User: A tryptophan stands out at the site on this target, a putative acyl carrier protein from Leptospira. How does this nanobody meet it?

Target: MKCLEKTNLSIGTENGGRSLLITLFFIVFTVYEGWSKNRKIEKVFSGRMKLDAKSFYENYFKSLNIPEEVVIDIMEILEKYLDADLSRISDEDDFSKNLSFFWKFDSMADVEIILAIEDKFNIKIENNEALNTTKLKDLVILVWKKIQDKNDKNSNE

Starting nanobody: QVQLVESGGGLAQAGGSLRLSCAASGRTSSIYAMAWFRQPPGKEREFVAAGKGFAWIKYYADSVKGRFTISRDNAKNTVYLQMNSLKPEDTAVYYCAAADSRTYTSKIEFDYWGQGTQVTVSS

The two are predicted to dock like this:
Amino acid sequence: MKCLEKTNLSIGTENGGRSLLITLFFIVFTVYEGWSKNRKIEKVFSGRMKLDAKSFYENYFKSLNIPEEVVIDIMEILEKYLDADLSRISDEDDFSKNLSFFWKFDSMADVEIILAIEDKFNIKIENNEALNTTKLKDLVILVWKKIQDKNDKNSNE
Amino acid sequence: QVQLVESGGGLAQAGGSLRLSCAASGRTSSIYAMAWFRQPPGKEREFVAAGKGFAWIKYYADSVKGRFTISRDNAKNTVYLQMNSLKPEDTAVYYCAAADSRTYTSKIEFDYWGQGTQVTVSS
């Protein structure tokens, strides 16, 4: 940033001017990124009804005998790390296909999601197991299986 | 402990297609990412394509975007490189690589390498 440093030095309030400029760029970038992501979310989810947490669980996961709290915790992790409202997501949506746009906004979010899930449930997900879970449904099923495997070993529920 | 074996190389004409396969064996449960690299004659090895993580996040070198597709089968022990609209510049030895650590995309270190398969594209 030689040009910017020289400009700040020439202006005379170098640290104040540079800090303000960095702050303004961060604000503009954050607003643009949010708008761009929301536009892509609307494109993908167009025409879908929003579901509250209970309706989402009953529609997609109750029949699989997966506890509601497990599903809700996973969705909270996904919403946190994707920074998005997922109330219109379906169990067949695919993070390698129609949801792949998310990774353009945060290339580390995939790792952060798996680590947060492991931490939340105190489980270990093998790398090759995770490679098979590009659909939301398959990710939830895998996580529940790992929780069950841990609980069965512990015999405490 | 992972072995990688490439296949599907050979001779193609410009504008043609080839499909490379990479079969992984051994302790494959730890594989996080798989990639294709190539070494053109007289040049350094260069990145071609990769896929990583639960979401199969895909990356391509600019020179192959829109022409090459990385994919995997249901077993996830085999990765493919579909090469379409081949150019003489695609002539190289193609290497399959695998990584077993969760790292940043720009810092993925590939721990396992195949022997390579020759692709020759004639005009």

Expert: That tryptophan is the target's W103. The binder's CDR2 rests against it through F54, A55 and I57, while K52 forms a salt bridge with the target's D110. CDR1 and CDR3 reach the target around N127. Numbering is sequential along each chain, not an antibody scheme. All structures and binding changes here are computed, with nothing measured in a lab.

User: Each round starts from the best design so far. Is K to T at binder position 58 likely to strengthen binding?

Expert: Yes, a large gain is predicted. K58 in CDR2 hydrogen bonds to the backbone of the target's S96, whereas threonine makes no lasting contact. Elsewhere, the binder's G53 and F54 gain backbone hydrogen bonds to the target's N132 and T133, and W56 meets its L131, though framework R72 loses a bond to L131. The shorter side chain may let the loop settle differently. T58 is carried forward.

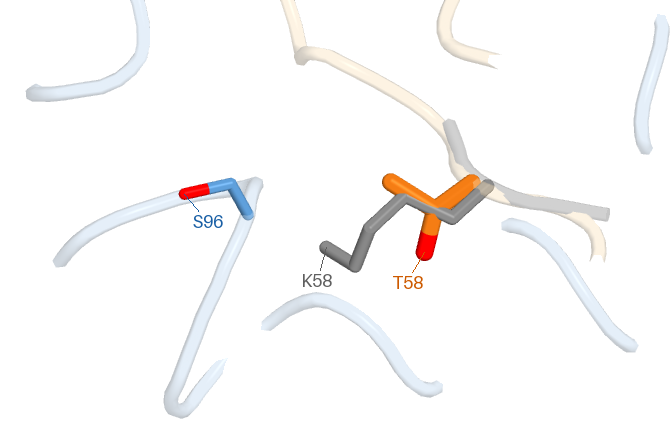
K to T at position 58 near the target's S96, with the old side chain gray, the new one orange and target residues blue. Here and below, any dashes link polar atoms that lie close in one sampled model; only those that persist from model to model count as bonds in the text.

User: How does I to V at position 57 fare against the best design so far?

Expert: It fares far worse in the prediction. I57 in CDR2 lies against the target's W103 and D110, and with valine the model cannot place the binder reliably. Valine is just one carbon smaller, which suggests that isoleucine's full reach matters.

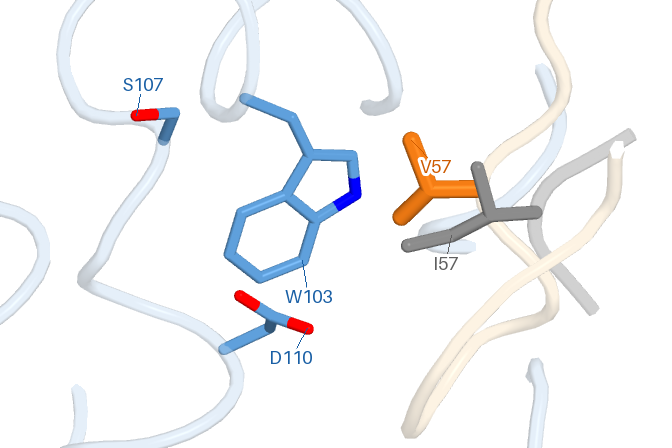
I to V at position 57, with the target's W103, S107 and D110.

User: Does G to F at position 53 retain, exceed or fall short of the current binding?

Expert: It is predicted to fall far short. G53 in CDR2 shares a backbone hydrogen bond with the target's N132, and the variant has no dependable pose. A ring may not fit where the backbones come so close.

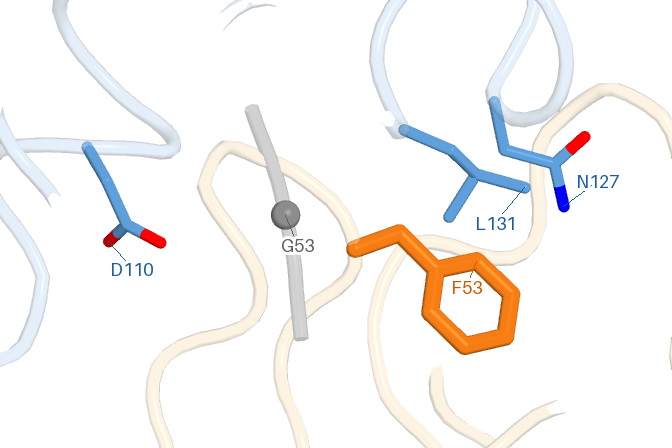
G to F at position 53, with the target's D110, N127 and L131.

User: I'm thinking about A to G at position 55. Worth it?

Expert: Probably, yes. A large gain in binding is predicted. A55 in CDR2 touches the target's F95 and W103, while glycine instead makes backbone hydrogen bonds with its S96 and T133. The binder's G53 and F54 lose their backbone bonds and W56 loses contact with the target's N132, but F54 now leans on T133, R72 bonds to N132, and D100 in CDR3 bonds to N127. Removing the methyl plausibly lets the loop approach more closely. G55 joins T58 in the best design so far.

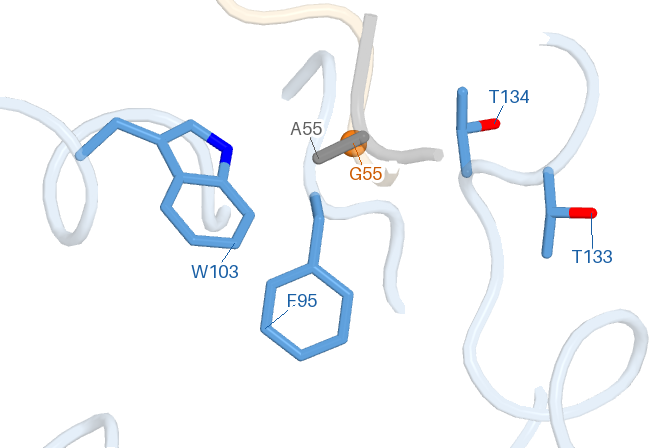
A to G at position 55, with the target's F95, W103, T133 and T134.

User: Is binding lower or higher after F to L at position 54?

Expert: Much lower, by prediction. F54 in CDR2 sits in a largely hydrophobic pocket formed by the target's F95, W103, D110, I113, I114, A130, T133 and L139. Leucine yields no convincing complex. It is hydrophobic too, so the ring's size and flat shape probably count.

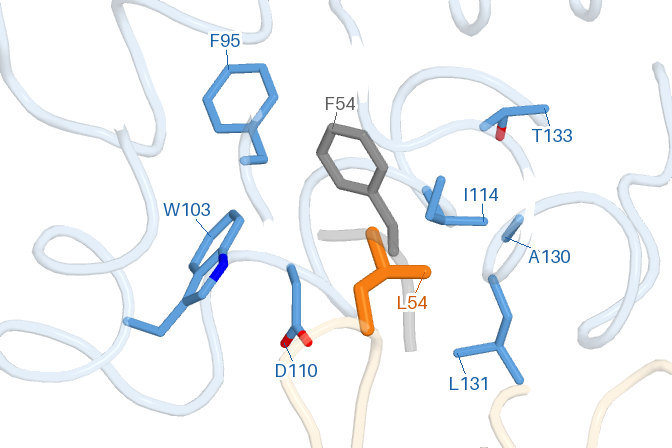
F to L at position 54, with target residues including F95, W103 and I114.

User: What is the impact of T to L at position 28?

Expert: Predicted binding is essentially unaffected. Threonine and leucine at this CDR1 position both just graze the target's N128, so the extra hydrophobic surface seems to have little to cover. T28 stays.

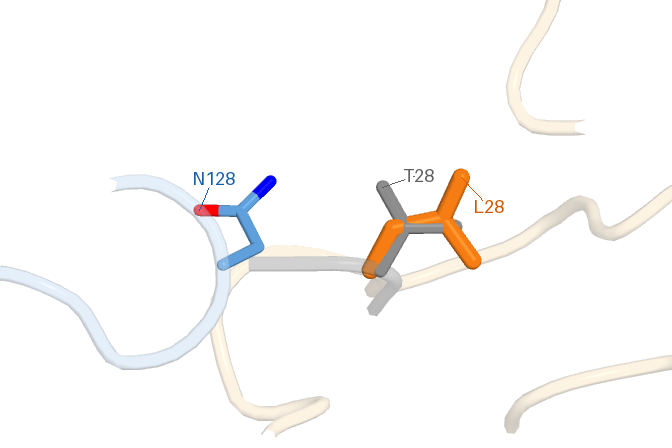
T to L at position 28, with the target's N128.

User: Is Y to V at position 32 likely to strengthen binding?

Expert: No, it is predicted to weaken it. Y32 in CDR1 hydrogen bonds to the target's D110 and rests against V111 and N127. Valine keeps only the N127 contact, presumably because it is short and has no hydroxyl to offer the carboxylate.

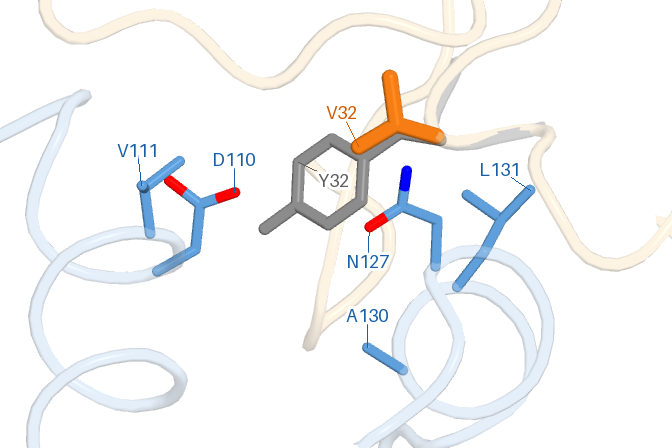
Y to V at position 32, with target residues including D110, V111 and N127.

User: How does G to Y at position 51 compare with the best design so far?

Expert: The model has it faring far worse. G51 in CDR2 has no persistent contact with the target, yet tyrosine leaves the binder's placement uncertain. The contacts don't explain this, though a bulky ring might distort the loop.

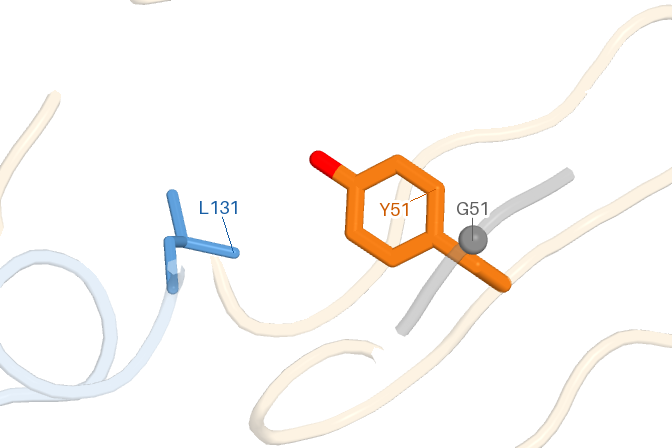
G to Y at position 51, with the target's L131.

User: Does G to S at position 53 match the current binding, exceed it or fall short?

Expert: It falls far short in the prediction. In the best design so far, G53 only brushes the target's D110, A130 and L131, and serine gives no settled pose. With both a small and a large side chain faring badly, the loop may need glycine's compactness or its unusual backbone angles.

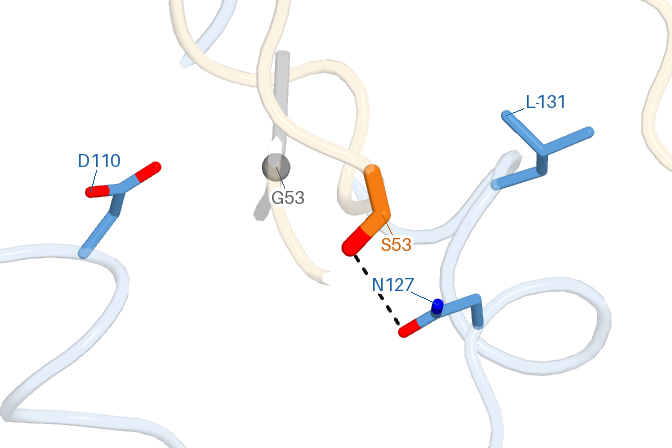
G to S at position 53, with the target's D110, N127 and L131.

User: Would I to F at position 31 be worth making?

Expert: Probably not, since binding is predicted to fall sharply. I31 in CDR1 shares a backbone hydrogen bond with the target's N128, and the variant has no trustworthy pose. Phenylalanine could in principle make the same bond, so its bulk may be shifting the loop.

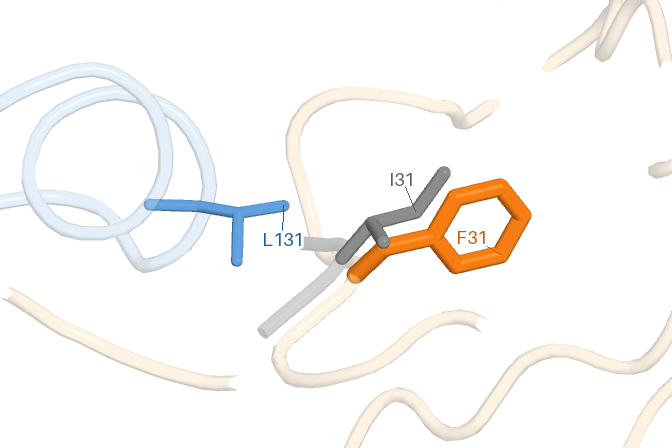
I to F at position 31, with the target's L131.

User: Is binding lower or higher after S to K at position 30?

Expert: Neither, as it is modelled to be essentially the same. S30 in CDR1 bonds to the target's N127 through its backbone, and lysine does likewise, which probably explains the tolerance. S30 stays.

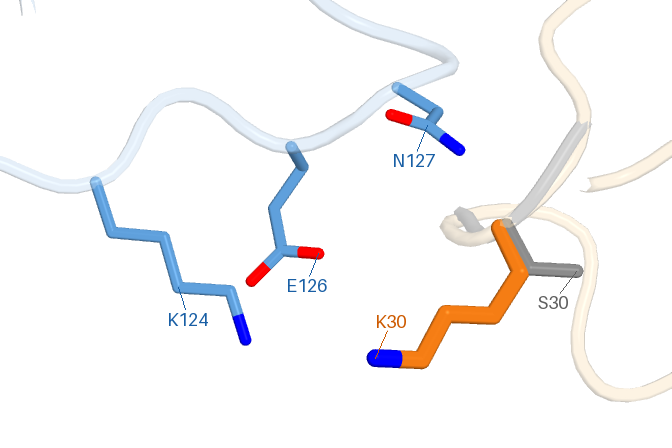
S to K at position 30, with the target's K124, E126 and N127.

User: What does F to H at position 54 do to binding strength?

Expert: Predicted strength decreases greatly. Phenylalanine fills the pocket by the target's F95 and W103, while histidine leaves the complex poorly defined. Its ring is flat but smaller and polar, likely a poor match for those nonpolar walls.

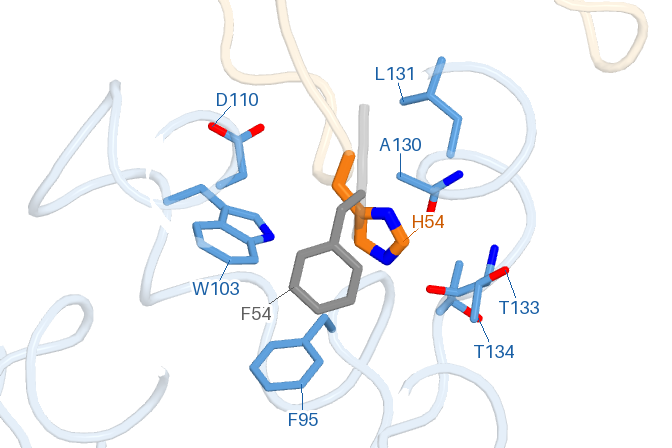
F to H at position 54, with target residues including F95, W103 and D110.

User: Is Y to Q at position 32 likely to strengthen binding?

Expert: No, a large loss is predicted. Like valine, glutamine keeps contact with the target's N127 but loses V111 and the bond to D110. It can donate hydrogen bonds, so tyrosine's rigid reach probably matters beyond polarity alone. The contacts don't show why it fares worse than valine.

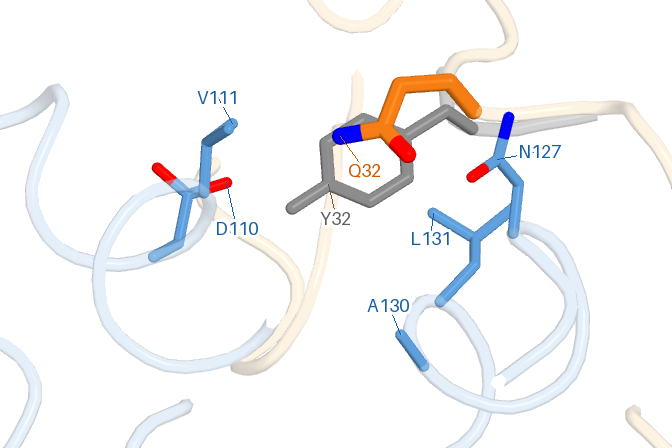
Y to Q at position 32, with target residues including D110, V111 and N127.

User: How does the variant with G to Y at position 55 fare?

Expert: Far worse, according to the model. G55 makes backbone bonds with the target's S96 and T133, and with tyrosine no reliable arrangement emerges. Since glycine also outdoes alanine, there seems to be little room for a side chain.

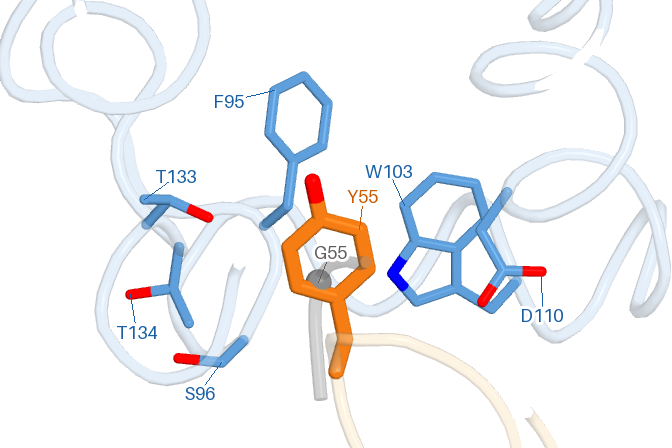
G to Y at position 55, with target residues including S96, W103 and T133.

User: Does R to T at position 102 retain, exceed or fall short of the best design so far?

Expert: Its predicted binding falls short. R102 in CDR3 forms a salt bridge with the target's E118, bonds to N127 and the I125 backbone, and lies against V111. Threonine only skims V111 and N127, and the binder's D100 also loses its bond to N127. Arginine's length and charge apparently outweigh any repulsion from the target's nearby K124.

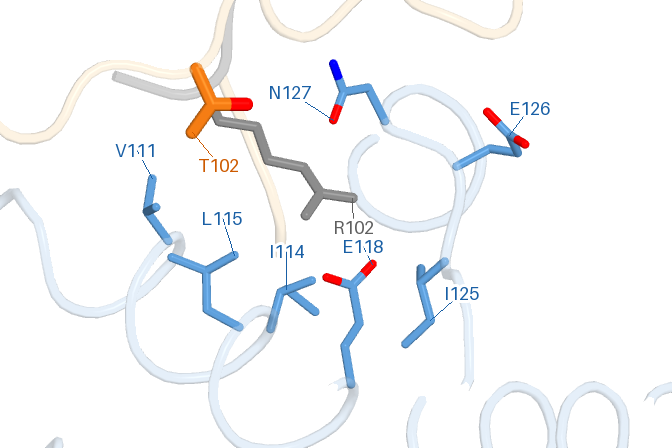
R to T at position 102, with target residues including V111, E118, I125 and N127.

User: I'm considering F to S at position 54. Worth it?

Expert: Probably not, as a steep drop in binding is expected. The phenyl ring reaches the target's I113, I114 and L139, whereas the serine variant cannot be placed with confidence. Such a small polar group would presumably leave the pocket mostly empty.

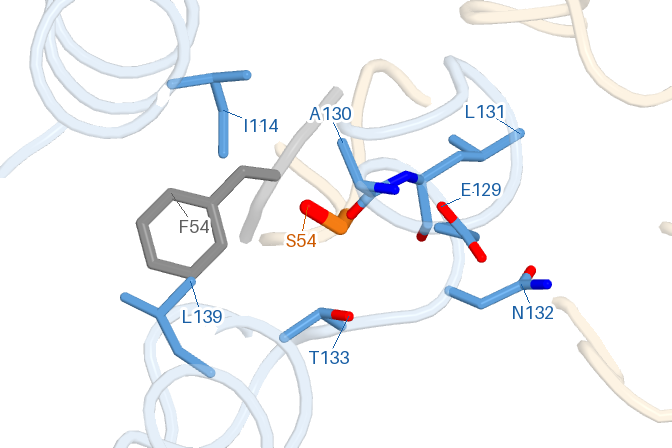
F to S at position 54, laid onto the earlier design's pose, with target residues including I114, A130 and L139.

User: Is binding lower or higher after F to Q at position 54?

Expert: Far lower, in the prediction. Phenylalanine's pocket contacts give way to an uncertain pose. Glutamine is longer than serine, but its amide is probably costly to bury, and like the other substitutions here it lacks a broad nonpolar face.

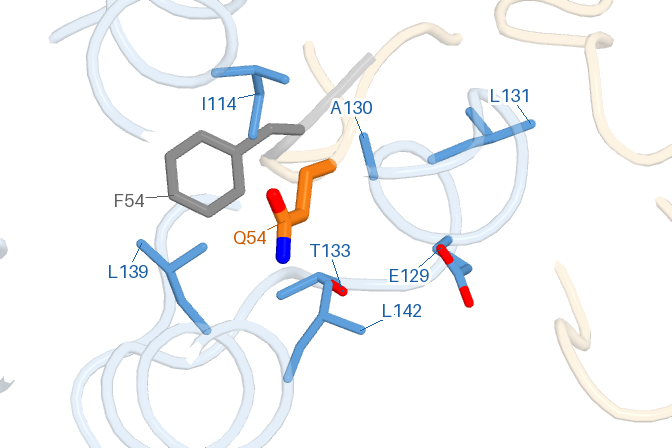
F to Q at position 54, laid onto the earlier design's pose, with target residues including I114, T133 and L139.

User: Which design is best overall?

Expert: The one with K to T at position 58 and A to G at position 55. Its modelled interface is confident, and it is predicted to bind far better than the starting nanobody.

Final design: QVQLVESGGGLAQAGGSLRLSCAASGRTSSIYAMAWFRQPPGKEREFVAAGKGFGWITYYADSVKGRFTISRDNAKNTVYLQMNSLKPEDTAVYYCAAADSRTYTSKIEFDYWGQGTQVTVSS

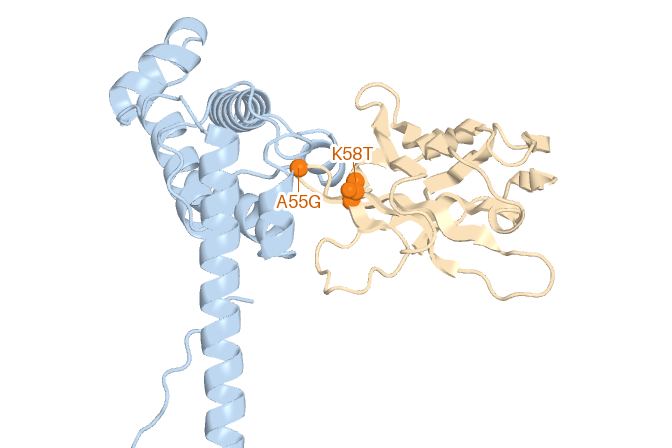
The whole final complex, with the target pale blue, the binder pale orange and side chains that differ from the start as orange spheres.

User: So what does this target want from a binder?

Expert: The predictions favor phenylalanine at binder position 54, filling the pocket by the target's F95 and W103, with isoleucine alongside at 57. They favor glycine at 51, 53 and 55, and threonine over lysine at 58, probably so that CDR2 can sit close enough for backbone hydrogen bonds.

On the polar side, they favor tyrosine at 32 to reach the target's D110, and arginine at 102 for its E118, I125 and N127. The binder's K52 also pairs with D110, though no round tests it. CDR1 holds the target's N127 and N128 largely through its backbone, and positions 28 and 30 tolerate the substitutions tried without a predicted gain.

The predictions argue against smaller or polar residues at 54, shortening 32, 57 or 102, adding side chains at the CDR2 glycines, and placing a bulky ring at 31.